Side-chain recognition between a helical minibinder and a bacterial protein

The surface covered by the binder was a patch rich in methionine and phenylalanine, assembled from helices, strands and a long loop, with lysines at its rim. It belonged to a bacterial protein annotated as "RNA signal recognition particle 4.5S RNA".

The target sequence was: MSYIDGFVVPVPAAKKEEYRLMSEKASVVFLDHGAIRHVEAWGDDVPDGKVTDFKGSVKAEDGEVVVFSWIEWPSKAARDAGMAAAMKDPRFDGMGPMPFDGKRMIFGGFAVILDAMGKAP

The starting design, a three-helix minibinder of 67 residues, was: SLEDVINELIDNVGMPGLLAYMLYLTIQHSMAKNAAAGDEAGLAKDRAELRELERFAYEMYRKWKAQ

Predicted starting complex, target first:
Amino acid sequence: MSYIDGFVVPVPAAKKEEYRLMSEKASVVFLDHGAIRHVEAWGDDVPDGKVTDFKGSVKAEDGEVVVFSWIEWPSKAARDAGMAAAMKDPRFDGMGPMPFDGKRMIFGGFAVILDAMGKAP
Amino acid sequence: SLEDVINELIDNVGMPGLLAYMLYLTIQHSMAKNAAAGDEAGLAKDRAELRELERFAYEMYRKWKAQ
């Protein structure tokens, strides 16, 4: 069963393309270190909840959009090794400032418990 | 402290600092879980990973301070 690192990120709407470009560069590094998929999804229809919601989870401010993203790994062992190697990869040097407040990003590791696929078209 | 260094790296170095922060929190969580389970092998692995993260984070910090 695969393993997922999941992220929720509050990104200024004005910095969408900057965020996408940085994510694309980061994606190359993660994939080179054993990740099998990387997805970045820009918040479109993200409702306010009565108790909690995606925006509240990261203290999203006016003018920010919530990004829902993940990195898929073939196993937890592959994820542990790949993340450690990616941290040391010099390709992250010189990427410039992040286009979001990194301290408000939330993340975690998730063991896949269901992996159902629709029929291929 | 390692945590203080990582916070400075997030603010001033960017992505490498964020990755160090992610690994720091992941290792701290793993250590708490392995300690609660009495998993000595897991704790030893966690401690080795934390030492490696510390070495890398302080190296980044020194480089940034030298600029």

All structures and outcomes described here were computed predictions, with no experimental confirmation.

In the starting model, the binder's second helix laid Met15, Pro16, Leu18, Leu19, Met22, Leu23 and Leu25 across the patch. The first helix reached target Lys103 on one side, and the third met target Met87 and Lys88 on the other. Each variant carried a single substitution in the best design so far and was compared with that design.

Met22Ile, in the binder's second helix, improved predicted binding. The methionine had lain against target Phe7, Met105 and Phe107, and isoleucine kept Met105 and Phe107 while giving up Phe7. The contacts alone did not explain the gain, but a compact hydrophobic side chain may lose less freedom on binding than a flexible methionine. Ile22 was carried forward.

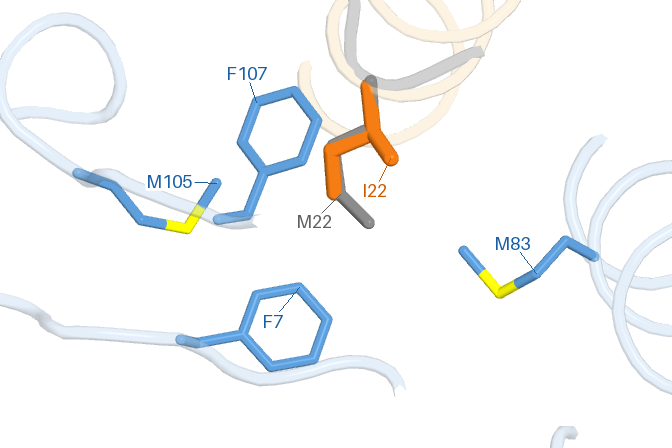
Met22Ile beside target Phe7, Met83, Met105 and Phe107, with the old side chain in gray, the new one in orange and target residues in blue. Each close-up shows one of several predicted models, with close polar atoms joined by dashes; the text follows the consensus of the predictions, so the two can differ.

Leu23Pro, at the next position, was predicted to destabilize the complex. Leucine had rested on target Met83 and Met87, whereas proline only grazed Met87. Binder Ile22 picked up Met83, but binder Glu52 no longer packed against target Lys88. Proline lacks the amide hydrogen needed for a helical hydrogen bond, so it probably disturbed the helix as well as removing nonpolar surface. Leucine was kept.

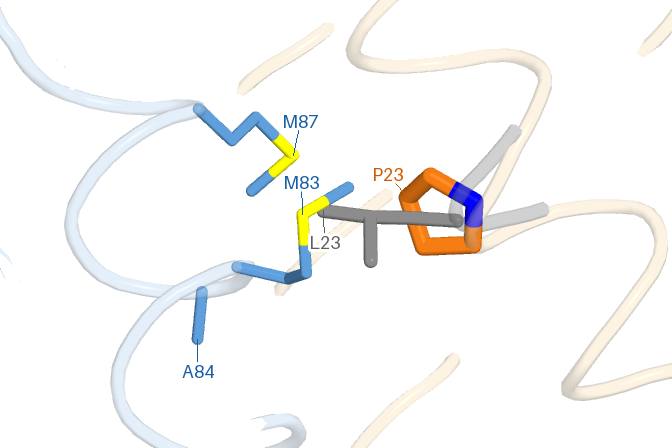
Leu23Pro with target Met83, Ala84 and Met87.

With Gly14Phe, in the loop between the binder's first two helices, predicted binding was weaker. Glycine had made only glancing contact with target Gly96 and Met98. The new ring settled against target Gly96 and Pro97, and binder Met15 reached target Met95. The cost may therefore have lain in the turn itself, since glycine permits backbone angles that strain other residues. The variant was set aside.

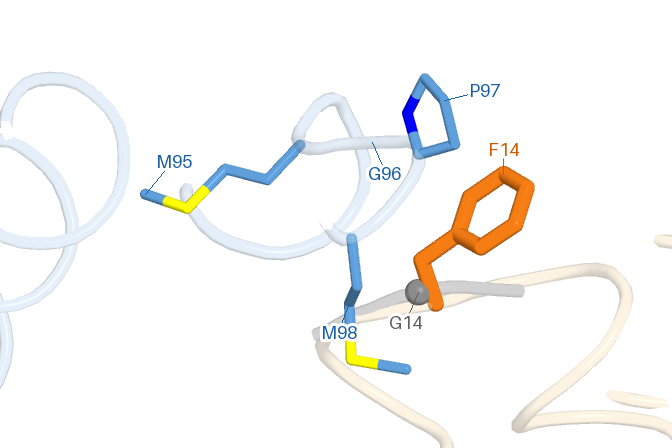
Gly14Phe beside the target segment from Met95 to Met98.

Glu52Phe, in the third helix, reduced predicted binding. Glutamate had lain along target Lys88 and formed a salt bridge with it. Phenylalanine touched Lys88 and its neighbor Met87 but could not pair with the charge, and binder Leu18 lost target Gly102. At this rim position, added hydrophobic contact was apparently a poor exchange for an ion pair, and Glu52 stayed.

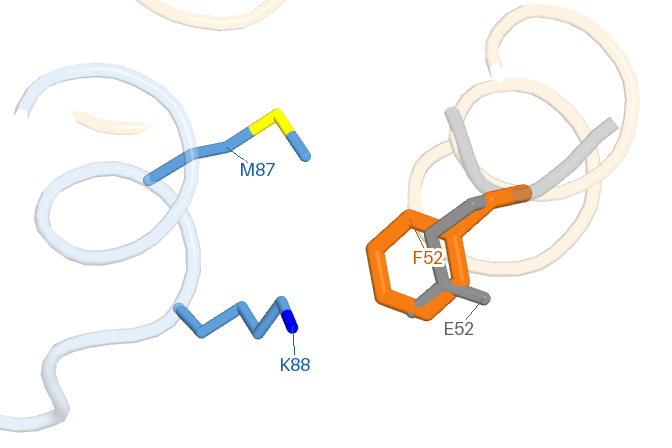
Glu52Phe with target Met87 and Lys88.

Thr26Ser, farther along the second helix, also weakened predicted binding. Threonine and serine each just brushed target Arg79 and Phe107, so the contacts offered no explanation. The missing methyl group may have mattered to local packing. Threonine was retained.

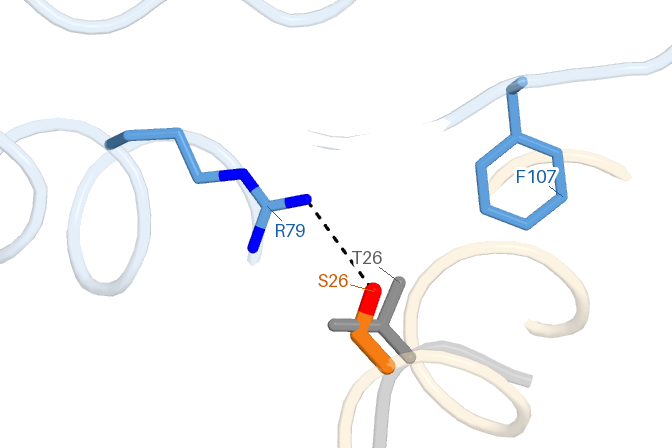
Thr26Ser near target Arg79 and Phe107.

Asp11Pro, near the end of the first helix, left predicted binding essentially unchanged. Aspartate had formed a salt bridge with target Lys103, while proline had no lasting contact with the target. Elsewhere, binder Ile22 gained target Met83. The salt bridge may have been worth little, as is common for ion pairs exposed to water, or its loss may have been offset. With no advantage to proline, Asp11 remained.

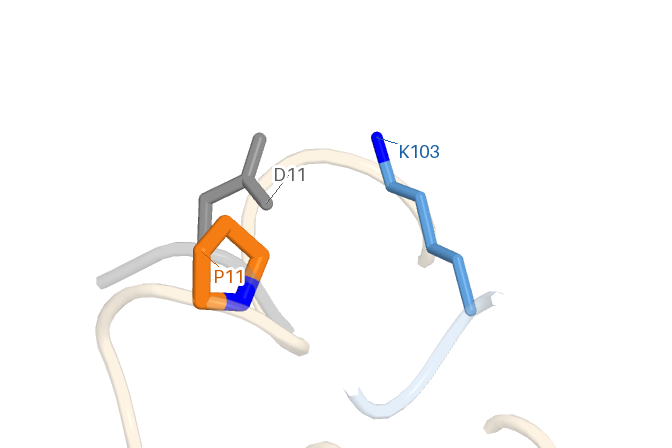
Asp11Pro and target Lys103.

Predicted binding fell with Leu18Phe in the second helix. Both side chains sat against target Met98, Phe100, Gly102 and Met105, so no change of partners accounted for the result. A plausible reading was that the hollow formed by these residues matched leucine better than a larger, flat ring. The substitution was not kept.

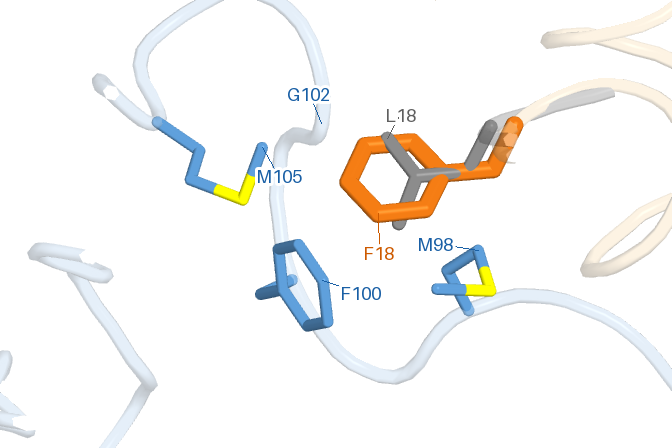
Leu18Phe among target Met98, Phe100, Gly102 and Met105.

Met15Trp, at the start of the second helix, was predicted to destabilize the complex. Methionine had touched the target's Met22 and Phe92. Tryptophan kept these and extended to target Ala26, Phe30, Met95 and Met98. The bulky, rigid indole may have crowded a site to which methionine could adapt, a reminder that more neighbors need not mean a better fit. Met15 stayed.

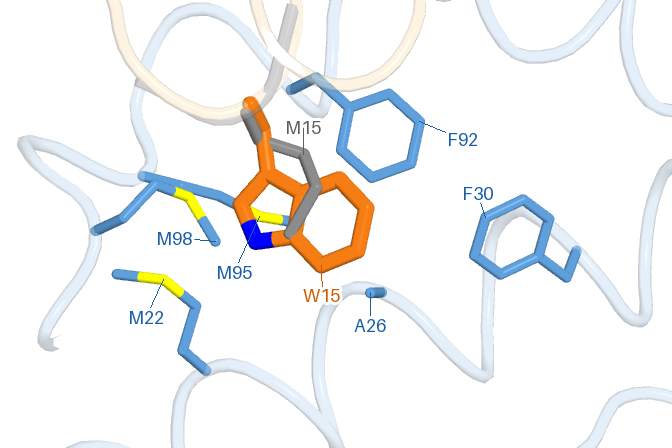
Met15Trp among target Met22, Ala26, Phe30, Phe92, Met95 and Met98.

Tyr21Thr, in the second helix, made no appreciable difference to predicted binding. The tyrosine had leaned on target Phe107, which threonine scarcely reached, and binder Leu18 lost its contact with target Gly102. Neither interaction appeared essential in this setting. The best design so far kept its tyrosine.

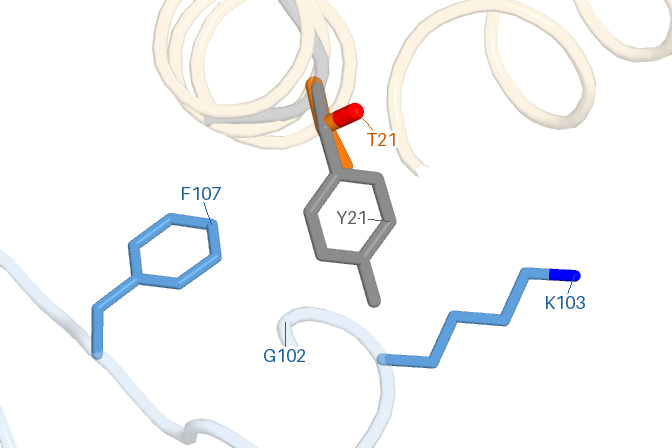
Tyr21Thr with target Gly102, Lys103 and Phe107.

Predicted binding was likewise about the same with Leu25Gln, one helical turn later. Glutamine lay against target Phe107 as leucine had. Its methylene groups may have supplied enough nonpolar surface while the amide remained in water, as would be possible at the edge of an interface. Leu25 was left in place.

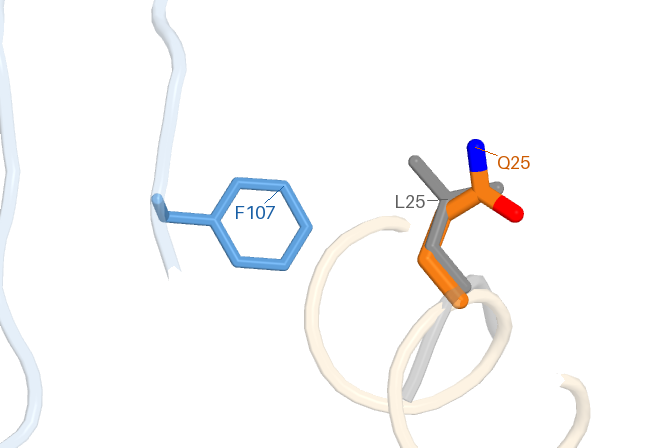
Leu25Gln beside target Phe107.

Gly14Val greatly reduced predicted binding. The glycine's light touch on target Gly96 and Met98 disappeared, and valine found no steady partner, although binder Val13 now met target Pro97. Together with Gly14Phe, this suggested that the loop depended on glycine's backbone freedom. Valine, which branches at the beta carbon next to the backbone, would be especially awkward in such a turn. Glycine was kept.

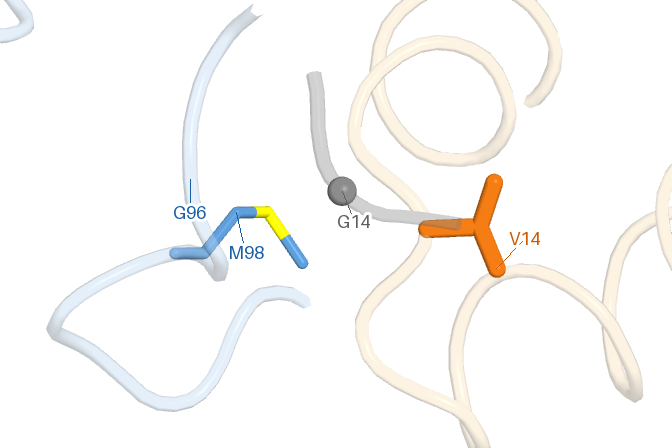
Gly14Val near target Gly96 and Met98.

With Ile22Asn, predicted binding was weaker. Asparagine still met target Phe107 but lost Met105, and binder Leu23 came away from target Met83. An amide is costly to remove from water unless it finds hydrogen-bond partners, and these nonpolar target side chains probably offered little in return. Ile22 remained.

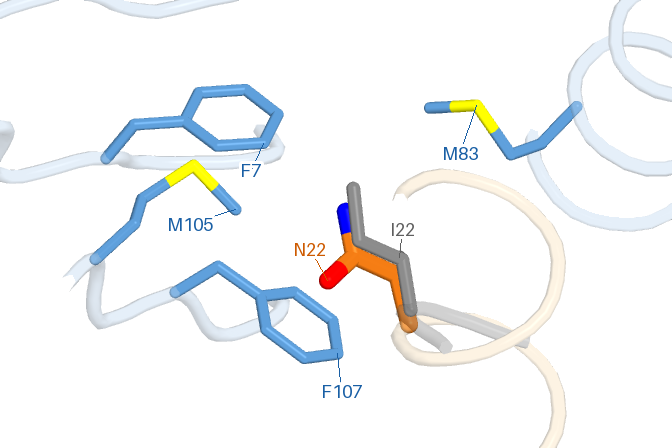
Ile22Asn with target Phe7, Met83, Met105 and Phe107.

Ala20Leu, also in the second helix, left predicted binding about where it was. Alanine had only skimmed target Met87, whereas leucine rested against it, and binder Met15 gained target Met95. There was evidently room for the larger residue, but other binder side chains already covered Met87, so further coverage may have added little. Alanine was retained.

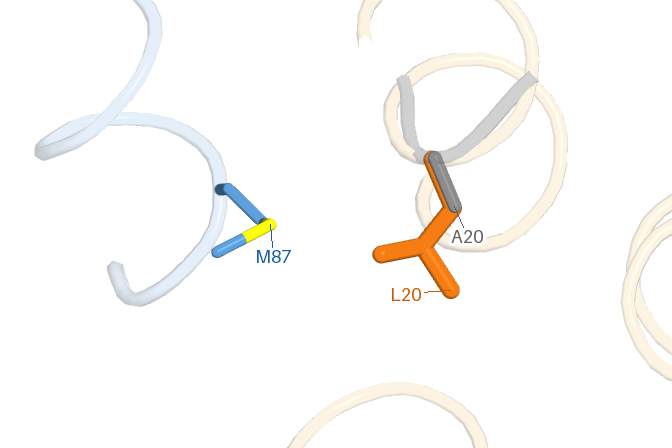
Ala20Leu beside target Met87.

Ile22Pro was predicted to destabilize the complex severely. Proline kept target Phe107 and lost Met105. The effects also spread: binder Leu23 left target Met83, binder Glu52 stopped packing against target Lys88, and a salt bridge appeared between binder Lys63 and target Asp93. Such distant changes suggested that a proline within the main binding helix had distorted it and shifted the binder on the target. The variant was discarded.

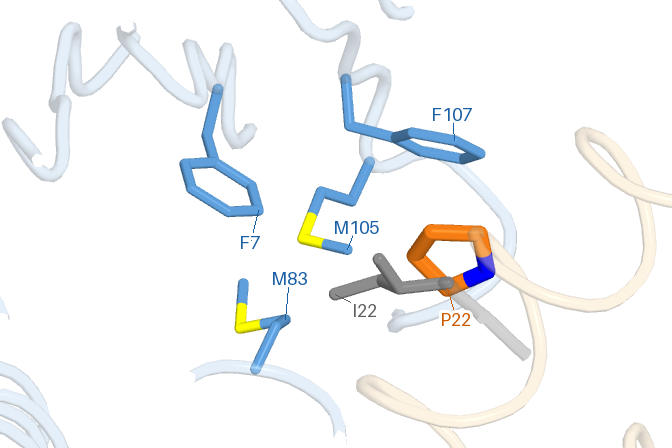
Ile22Pro with target Phe7, Met83, Met105 and Phe107.

Pro16Ile reduced predicted binding. Proline had sat against target Phe92, and isoleucine kept that contact while also reaching target Asp93. Proline is well suited to the first turn of a helix, where its missing amide hydrogen matters little, and here it may have fixed the start of the second helix. Placing a nonpolar group beside a carboxylate could also have carried a cost. Pro16 stayed.

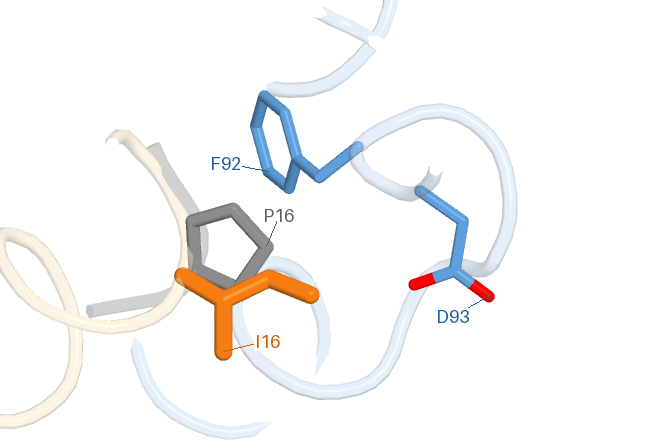
Pro16Ile with target Phe92 and Asp93.

Ile10Val, in the first helix, strengthened predicted binding. Valine, shorter by one carbon, touched target Gly102 and Lys103 just as isoleucine had. Nearby, binder Tyr21 gained contact with Lys103 and binder Leu18 lost Gly102. The smaller side chain may have let this part of the target settle more comfortably between the binder's first two helices. Val10 joined Ile22 in the best design so far.

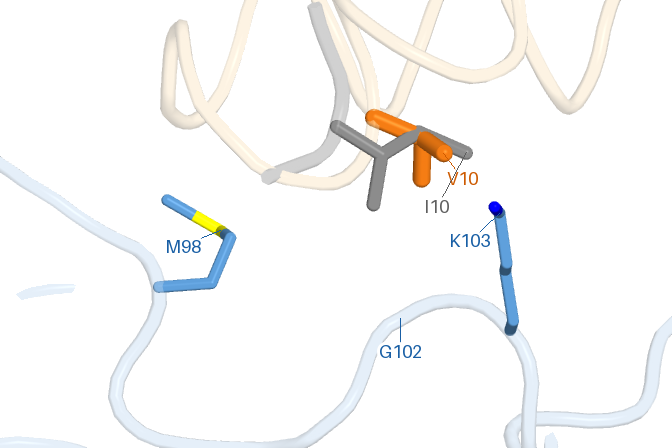
Ile10Val near target Met98, Gly102 and Lys103.

Leu18Ile lowered predicted binding. Leucine had spanned target Met98, Phe100 and Met105, but its isomer failed to reach Met105, and binder Tyr21 lost target Lys103. Because the two residues are alike in size and hydrophobicity, the result pointed to shape, with leucine's more distant branch apparently filling the site better. Leucine was kept.

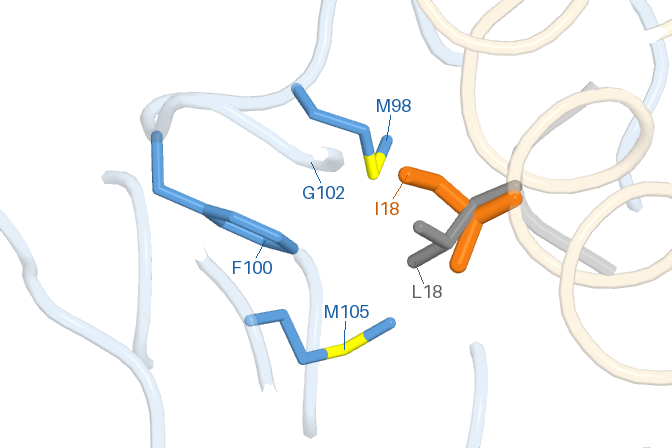
Leu18Ile among target Met98, Phe100, Gly102 and Met105.

Leu18Lys gave weaker predicted binding as well. Lysine lay along target Met98 and Phe100 and formed a hydrogen bond to the Phe100 backbone, but it lost Met105. Binder Asp11 traded its salt bridge with target Lys103 for a hydrogen bond to the backbone of target Gly102, while binder Met15 lost target Met22 and binder Tyr21 lost Lys103. The new hydrogen bonds probably could not repay these losses and the placement of a charge in a nonpolar site. Leu18 again stayed.

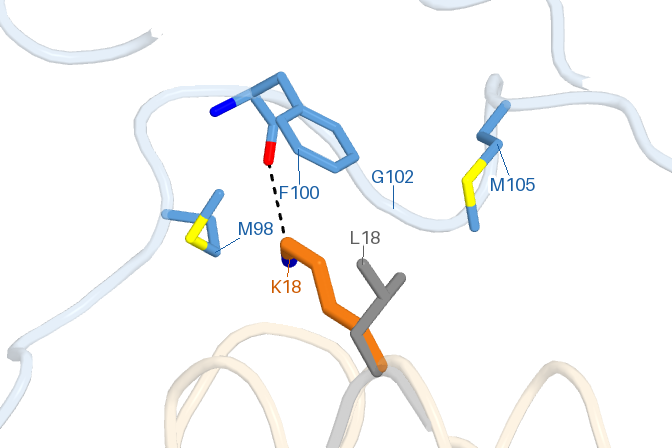
Leu18Lys among target Met98, Phe100, Gly102 and Met105.

Leu23Ile was predicted to stabilize the complex. In the best design so far, leucine touched target Met83, Ala84 and Met87, and isoleucine kept the methionines while releasing Ala84. No new contact explained the improvement. Isoleucine may simply have fitted this face of the target helix better while, unlike proline, preserving the binder's helical hydrogen bonds. Ile23 was adopted.

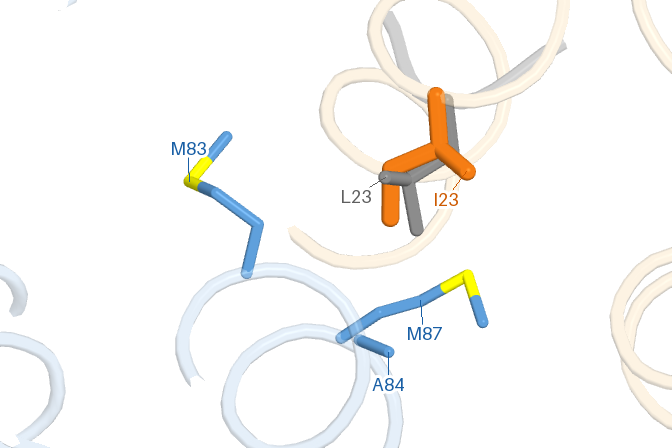
Leu23Ile with target Met83, Ala84 and Met87.

The best design overall combined Ile10Val, Met22Ile and Leu23Ile. Its predicted binding was far stronger than that of the starting design, and its interface was modelled with confidence.

Its sequence was: SLEDVINELVDNVGMPGLLAYIIYLTIQHSMAKNAAAGDEAGLAKDRAELRELERFAYEMYRKWKAQ

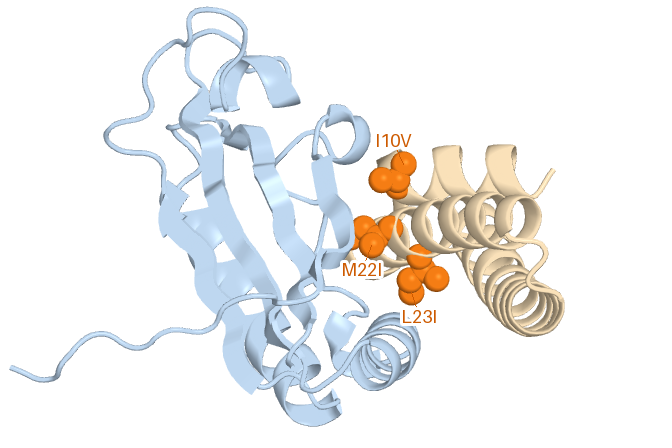
The whole final complex, with the target in pale blue, the binder in pale orange and the side chains that differ from the start as orange spheres.

The predictions favored a binder whose second helix presented closely fitted hydrophobic side chains to the target's methionines and phenylalanines. Binder Leu18 suited target Met98, Phe100 and Met105, binder Ile22 suited Met105 and Phe107, and binder Ile23 suited Met83 and Met87. A flexible methionine at binder position 15 was preferred to tryptophan against target Met22 and Phe92. Binder Leu19 lay against target Phe30, Ala86, Met87 and Phe92, and binder Leu53 and Phe56 also covered Met87, though none of these binder positions was varied.

Around this core, the models favored Gly14 and Pro16 at the entrance to the binding helix, threonine over serine at binder position 26, the small Val10 beside target Gly102 and Lys103, and Glu52 opposite target Lys88, although that salt bridge was not among the final model's contacts. Binder positions 11, 20, 21 and 25 each tolerated the one substitution tried. The predictions argued against proline in the middle of the second helix, a bulky residue in place of Gly14, large rings at positions 15 and 18, beta branching or a charge at 18, and a polar amide at 22. On this surface, they favored side chains of the appropriate shape over those that merely touched more of the target.